# Minibinder mutants against a CopG domain protein

The target was a ribbon-helix-helix CopG domain-containing protein from Pseudomonadota.

Target sequence: MPPTIATSLKLPAELKAAIDEDARKQGISSHAYMVRTLADASERARLREQFTQDALAAEQDMLATGMGHTLEDVRAYFVQMAEFRAGRAERPAPLAPRKLL

Starting binder sequence: SASELVDSAYRKGLTPEGVKKVVKIFISLSGEDNIELPKEILKIVEEADTPREALKKIVDKMSEYMSEEELKELLSTIA

Modelled complex:
Amino acid sequence: MPPTIATSLKLPAELKAAIDEDARKQGISSHAYMVRTLADASERARLREQFTQDALAAEQDMLATGMGHTLEDVRAYFVQMAEFRAGRAERPAPLAPRKLL
Amino acid sequence: SASELVDSAYRKGLTPEGVKKVVKIFISLSGEDNIELPKEILKIVEEADTPREALKKIVDKMSEYMSEEELKELLSTIA
């Protein structure tokens, strides 16, 4: 049972009317519509922030370790993976980083 | 086009985790040939409104280094 916390919002009348109409079209209460919409917006923001942080961490890790991939290795891996899926080659060895720096 | 390749990958089931894997691979392409590439990719990630938009710009950038067919194969494998 997740906890809930009451909060109050003052909405412009035009926005409230649009929310009520959209909720009605979807067959849900205006409350359910607002909660779902806010939850979706919050999740999108969380995923966006995580995406940025993961990219930064990857760059920092590569700079700190000196480990990365060559373009040649990446190309070869995915070409062989395609051949493997087509039944024409063995599964490639895992794509492993190399010391580049 | 980069946009079409990315849209196709999403239709085939590219997940947020898959997008993260693609970006990580490209950021890791620092090699002797271009140590500035990860910085360029990170800037795209920081400036784009959504991960999907970021990926489209990153794939477009990577078309300078990989053919469209190679990029398609990479995205299809991860999707």

Every structure and binding outcome here was computed rather than measured.

## 1. K39L/E47D

K39L/E47D was expected to be a far weaker binder than its parent, the starting sequence. In binder helix 3, Lys39 had only grazed target Glu59, as had Glu47 with target Arg48. Leucine may have removed a charge attraction, but the mutant could not be placed reliably, and such faint contacts hardly explained the drop.

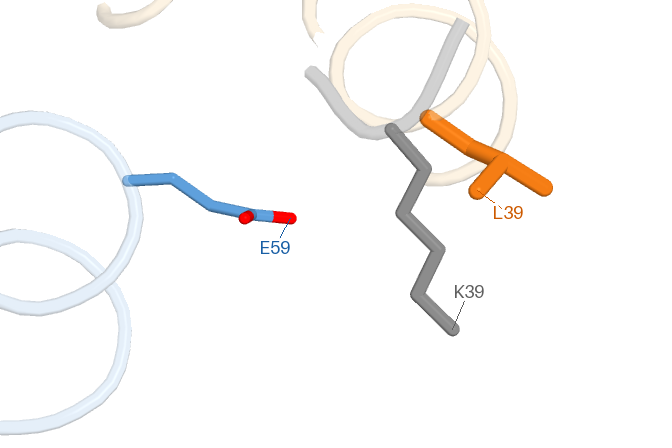
K39L is overlaid on the parent's pose, with the old side chain gray, the new one orange and target Glu59 blue. Only one of the repeated predictions is pictured each time, with dashes for its possible hydrogen bonds; the text counts only contacts that most of the models share.

## 2. S28K/M66E

Computed binding went down sharply with S28K/M66E. Binder Ser28 had shared a backbone hydrogen bond with target His69, while loop residue Met66 had rested on target Leu71. No dependable complex emerged. Putting a charge against leucine was plausibly costly, though either swap could have been responsible.

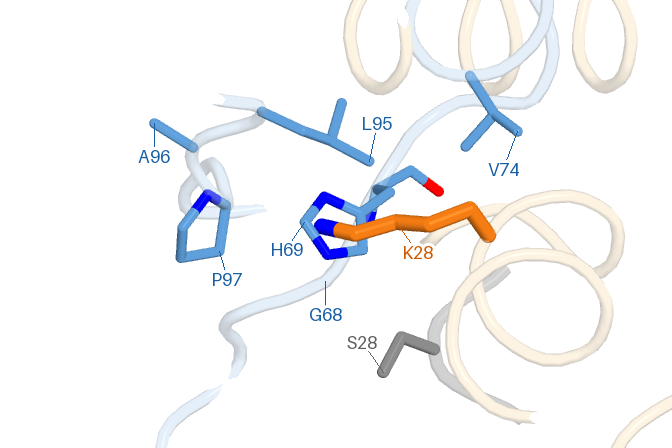
S28K is overlaid on the parent's pose near target Gly68, His69, Val74 and Leu95.

## 3. K20Y/L42I

K20Y/L42I was a poorer predicted binder. Binder Lys20 had formed a salt bridge with target Asp54, which neutral tyrosine could not reproduce. Binder Leu42 had lain against target Ala55, Leu56 and Glu59, where isoleucine's branching may have fitted less well. The mutant's own contacts remained uncertain.

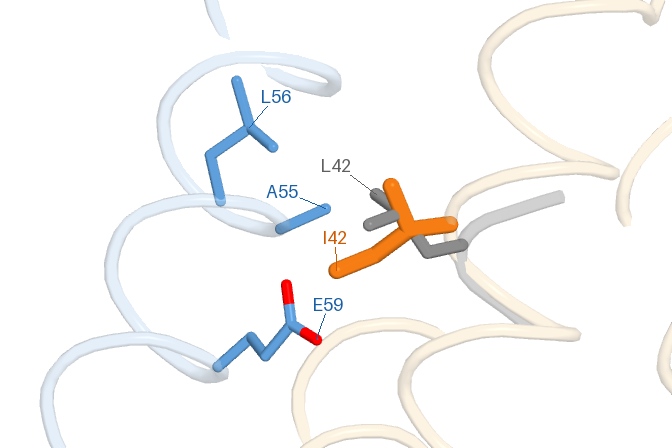
L42I is shown with target Ala55, Leu56 and Glu59.

## 4. I27F/T77A

I27F/T77A was expected to hurt badly. Ile27, in binder helix 2, had covered target Ala55, Ala58 and Glu59. Thr77, in helix 5, had touched target Phe78 and Met81 and hydrogen-bonded to Arg85. A ring may have crowded the first site and alanine underfilled the second, but no reliable arrangement was available to check.

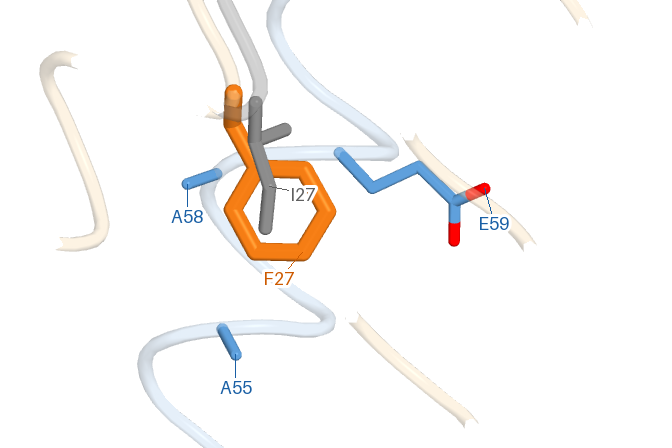
I27F appears beside target Ala55, Ala58 and Glu59.

## 5. K39R

K39R left computed binding about the same. The arginine turned a marginal contact with target Glu59 into a salt bridge, while binder Ser30 lost its packing against target Met62. These changes may have offset each other, and the parent sequence was kept.

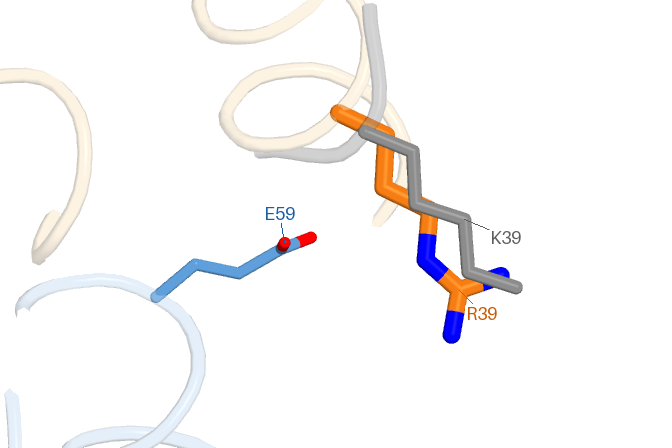
K39R is shown with target Glu59.

## 6. S28I

S28I alone made a much poorer predicted binder. Serine had met target His69 backbone to backbone at the end of binder helix 2, and the mutant had no trustworthy placement. Isoleucine, which branches close to the main chain, may have obstructed that approach.

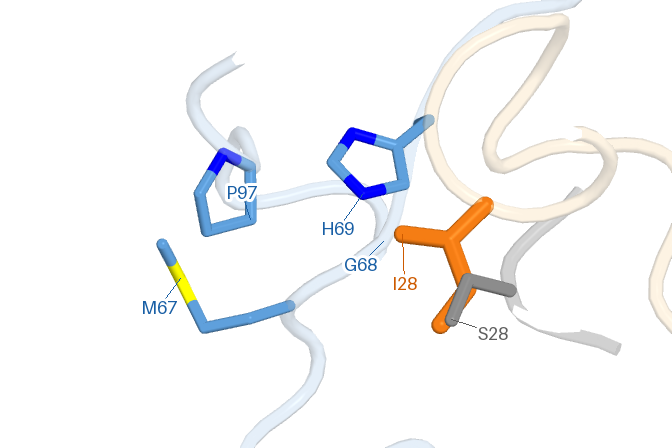
S28I is superimposed on the parent's pose beside target Met67, Gly68, His69 and Pro97.

## 7. T50A/E73W

With T50A/E73W, computed binding went down. Binder Thr50 had only brushed target Arg48, whereas Glu73 in helix 5 had leaned on target Phe78 and Ala82 and formed a salt bridge with Arg85. Trading that charge for a bulky ring was a plausible cause, although the swaps were not separated and the new geometry was unclear.

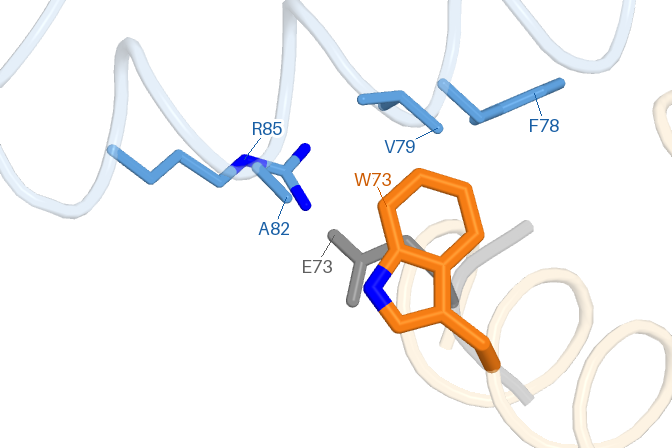
E73W is drawn with target Phe78, Val79, Ala82 and Arg85.

## 8. A48K/P51L

A48K/P51L was expected to be a weaker binder. The backbone of binder Ala48 had hydrogen-bonded to target Arg48, and binder Pro51, at the start of helix 4, had sat against target Phe51. The mutant's position was unresolved, but losing the rigid proline may have loosened this corner.

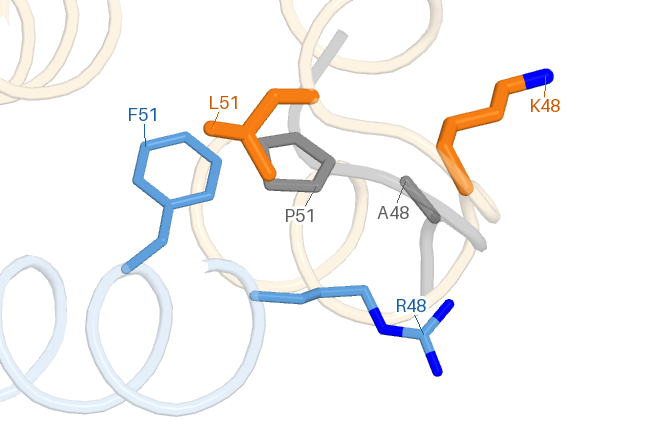
P51L and A48K are shown with target Arg48 and Phe51.

## 9. S28Q/D49E

S28Q/D49E was expected to be a stronger binder and became the parent sequence. Binder Gln28 kept the backbone bond to target His69, added packing against target Ala58 and Met62, and hydrogen-bonded to the Ala58 backbone. Binder Glu49 simply retained aspartate's backbone bond to target Arg48. The contacts pointed to glutamine's slim, neutral, polar side chain as the likelier contributor, though neither swap was tried alone.

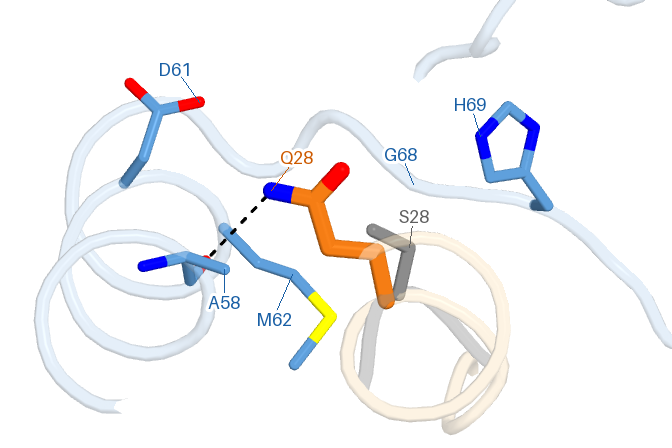
S28Q appears among target Ala58, Asp61, Met62, Gly68 and His69.

## 10. V19M/Q28W

Computed binding fell steeply with V19M/Q28W. Binder Val19 had touched target Phe51, and Gln28 had linked target Ala58, Met62 and His69. The mutant yielded no credible complex. Tryptophan may have been too broad for glutamine's niche, and methionine may have crowded target Phe51.

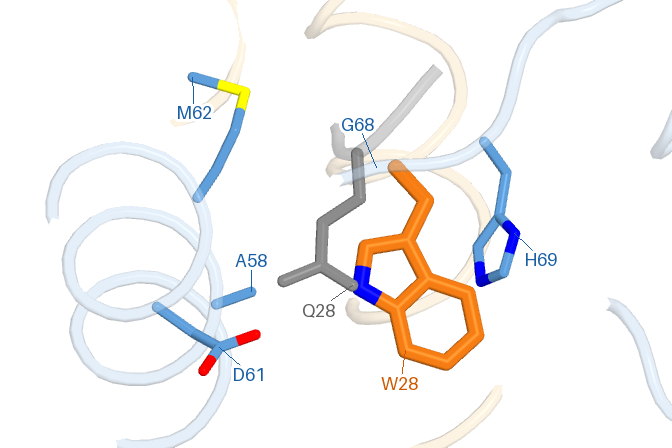
Q28W is shown with target Ala58, Asp61, Met62, Gly68 and His69.

## 11. S30V

S30V was expected to help and was carried forward. In the loop after binder helix 2, serine had rested on target Met62. Valine kept that contact, reached target Leu100 and Leu101, and made a backbone hydrogen bond with His69. A small hydrophobic side chain probably suited these nonpolar neighbors better than a hydroxyl. Elsewhere, binder Ile25 reached target Leu95, while binder Lys24 and Leu29 lost contact with target Ala58 and Val74, respectively.

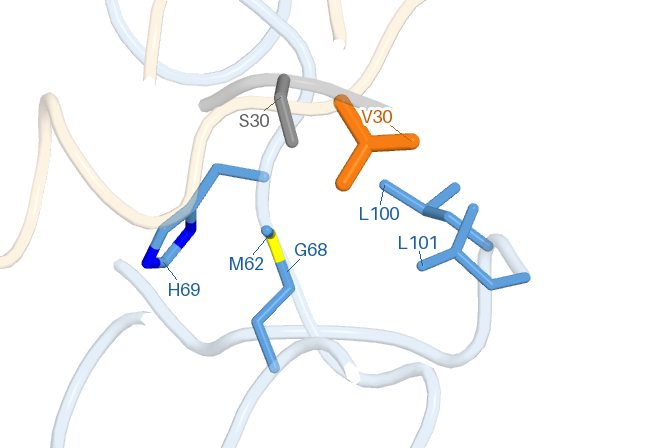
S30V is drawn with target Met62, Gly68, His69, Leu100 and Leu101.

## 12. I25S/I27Q

I25S/I27Q was a far poorer predicted binder. On binder helix 2, Ile25 had contacted target Val74, Phe78 and Leu95, and Ile27 had contacted target Ala58 and Glu59. The polar replacements probably stripped away useful hydrophobic surface, though their contacts could not be established.

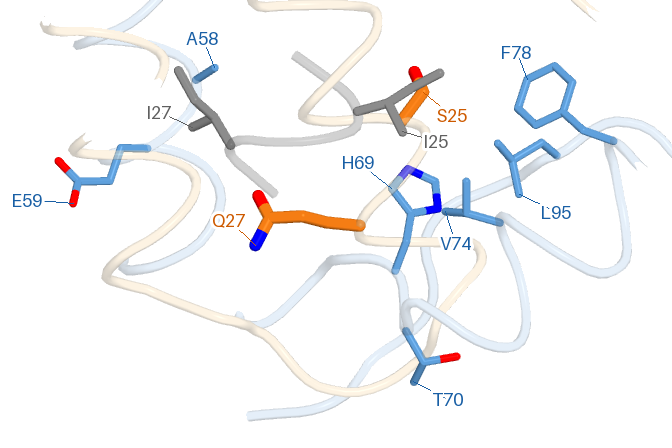
I25S and I27Q are overlaid on the parent's pose near target Ala58, Glu59, Val74, Phe78 and Leu95.

## 13. E4S/L29E

E4S/L29E was expected to hurt severely. Glu4, in binder helix 1, had made no lasting target contact, but loop residue Leu29 had nestled against target His69 and Leu71. The mutant could not be positioned with confidence. Burying a carboxylate in place of leucine seemed the likelier problem.

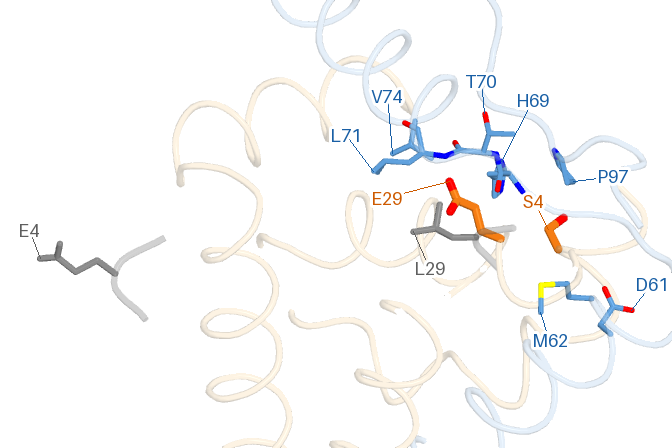
L29E and E4S are laid onto the parent's pose, with target residues including His69, Leu71 and Val74.

## 14. D33G/A54G

Computed binding went up with D33G/A54G, which became the parent sequence. Binder loop position 33 had no persistent target contact before or after, and removing the methyl group at position 54 in helix 4 left only a glancing touch on target Phe51.

Binder Pro16 gained packing on target Leu47, as did binder Lys24 on target Ala58. Binder Lys20 exchanged its salt bridge with target Asp54 for packing, and binder Val23 and Ile25 left target Phe51 and Leu95, respectively. The glycines may have let the helices resettle, but these mixed changes did not clearly explain the gain.

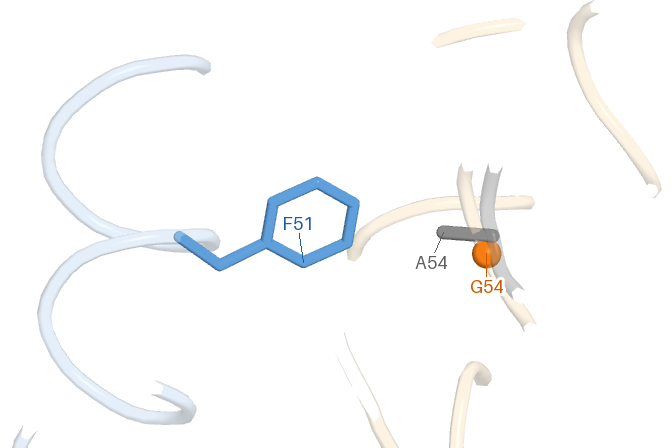
A54G is shown beside target Phe51.

## 15. N34Q/A48I

N34Q/A48I was expected to be a much weaker binder. Binder loop position 34 still made no steady contact. Binder Ile48 kept the backbone bond to target Arg48 and added packing against target Phe51, but binder Val45 lost its own bond to Arg48. Binder Leu29 and Tyr65 also lost packing, while Val23 and Leu42 gained some. The larger side chain may have shifted the end of helix 3.

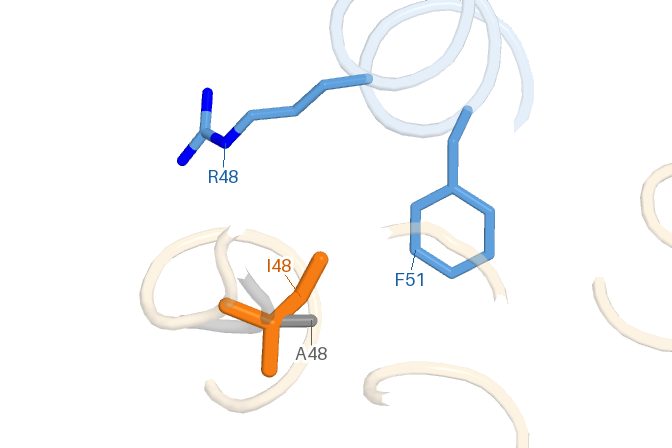
A48I appears with target Arg48 and Phe51.

## 16. I25M

I25M was expected to make little difference and was not kept. Isoleucine in binder helix 2 had touched target Val74, whereas methionine reached target Phe78 and Leu95. Binder Val30 also picked up target Leu101. One set of hydrophobic contacts apparently stood in for another.

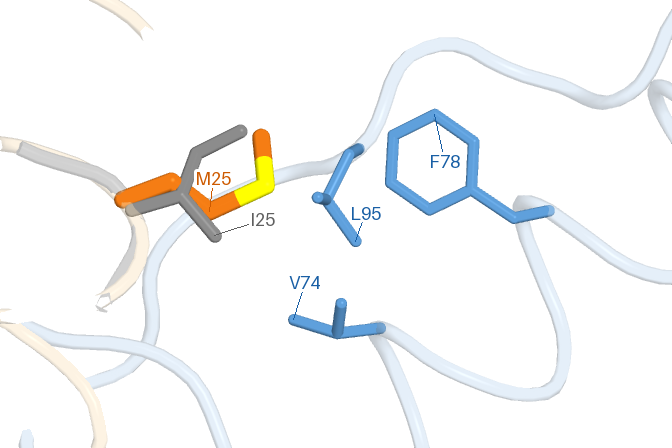
I25M is drawn with target Val74, Phe78 and Leu95.

## 17. P16Y/E46F

P16Y/E46F sent computed binding far down. Binder Pro16 had touched target Leu47; tyrosine also reached target Gln50 and Phe51 and hydrogen-bonded to the Leu47 and Phe51 backbones. Binder Phe46 kept glutamate's backbone bond to target Arg48 and added packing against target Thr52.

However, binder Val19 left target Phe51, binder Val45 left target Thr52, and binder Gln28 lost its hydrogen bond to target Ala58. The rings may have made their contacts at the expense of the wider fit.

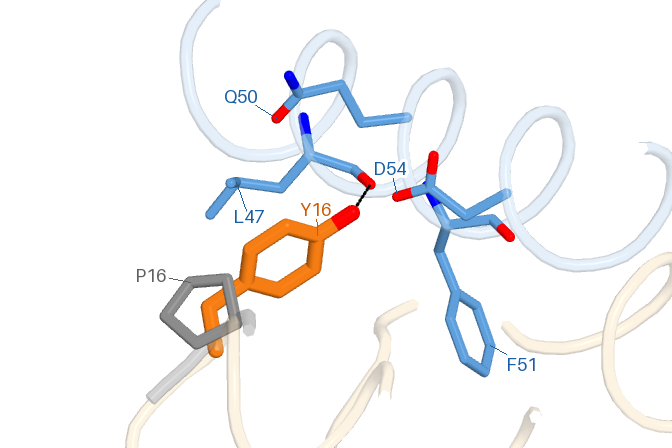
P16Y is shown with target Leu47, Gln50, Phe51 and Asp54.

## 18. V19L/P51W

V19L/P51W was a much poorer predicted binder. Both binder positions stayed against target Phe51, with Trp51 touching target Leu47 in place of proline's contact with target Arg48. Binder Val23 and Ile25 even gained packing, so the contacts did not account for the loss. Strain from the added bulk was one possibility.

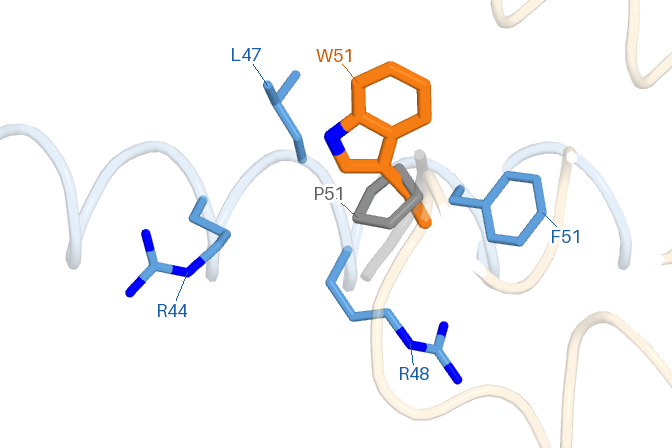
P51W appears with target Arg44, Leu47, Arg48 and Phe51.

## 19. L29G/N34D

L29G/N34D was expected to hurt. Binder Leu29 had covered target His69, Leu71 and Val74, but glycine only skimmed the first two. Binder position 34 again lacked a steady contact. Elsewhere, the binder's Met62 replaced its Met66 against target Leu71, binder Pro38 reached target Met62, and binder Glu70 left target Val79. The space vacated by leucine probably outweighed the new packing.

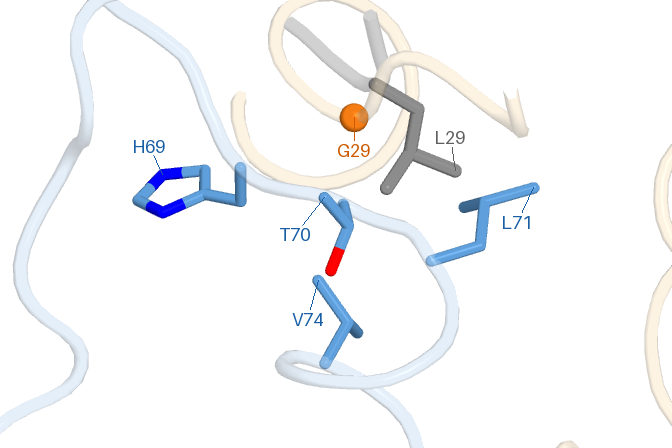
L29G is shown with target His69, Thr70, Leu71 and Val74.

## Final design

The best design was mutant 14, which carried S28Q/S30V/D33G/D49E/A54G and was expected to be a far stronger binder than the start.

Final sequence: SASELVDSAYRKGLTPEGVKKVVKIFIQLVGEGNIELPKEILKIVEEAETPREGLKKIVDKMSEYMSEEELKELLSTIA

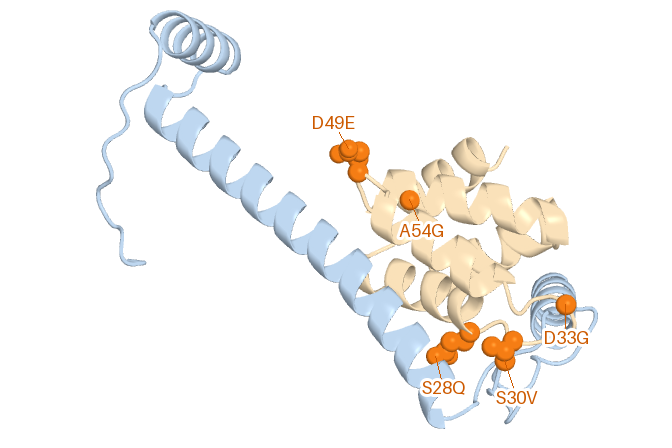
The final complex is shown with the target pale blue, the binder pale orange and the side chains that differ from the start as orange spheres.

## What the predictions favored

The predictions favored a close fit between the end of binder helix 2, its following loop, and the target surface around Met62 and His69. The preferred binder residues were glutamine at 28 for hydrogen bonding and packing, leucine at 29 against target Leu71 and Val74, and valine at 30, the only swap predicted to help on its own. Binder positions 25 and 27 held aliphatic side chains, with isoleucine and methionine about equal at 25.

Around target Phe51, the favored binder residues were compact: Pro16, Val19, Val45, Ala48, Pro51 and Gly54. The backbones of binder residues 45, 46 and 48 held target Arg48, and binder Leu42 covered target Ala55 and Leu56. On helix 5, binder Leu74 and Thr77 met target Phe78, while acidic Glu70 and Glu73 paired with target Arg75 and Arg85.

The predictions disfavored isoleucine at binder position 28. Paired swaps also argued, less directly, against lysine or tryptophan there, extra bulk around target Phe51, and polar or charged replacements at binder positions 25, 27, 29 and 66.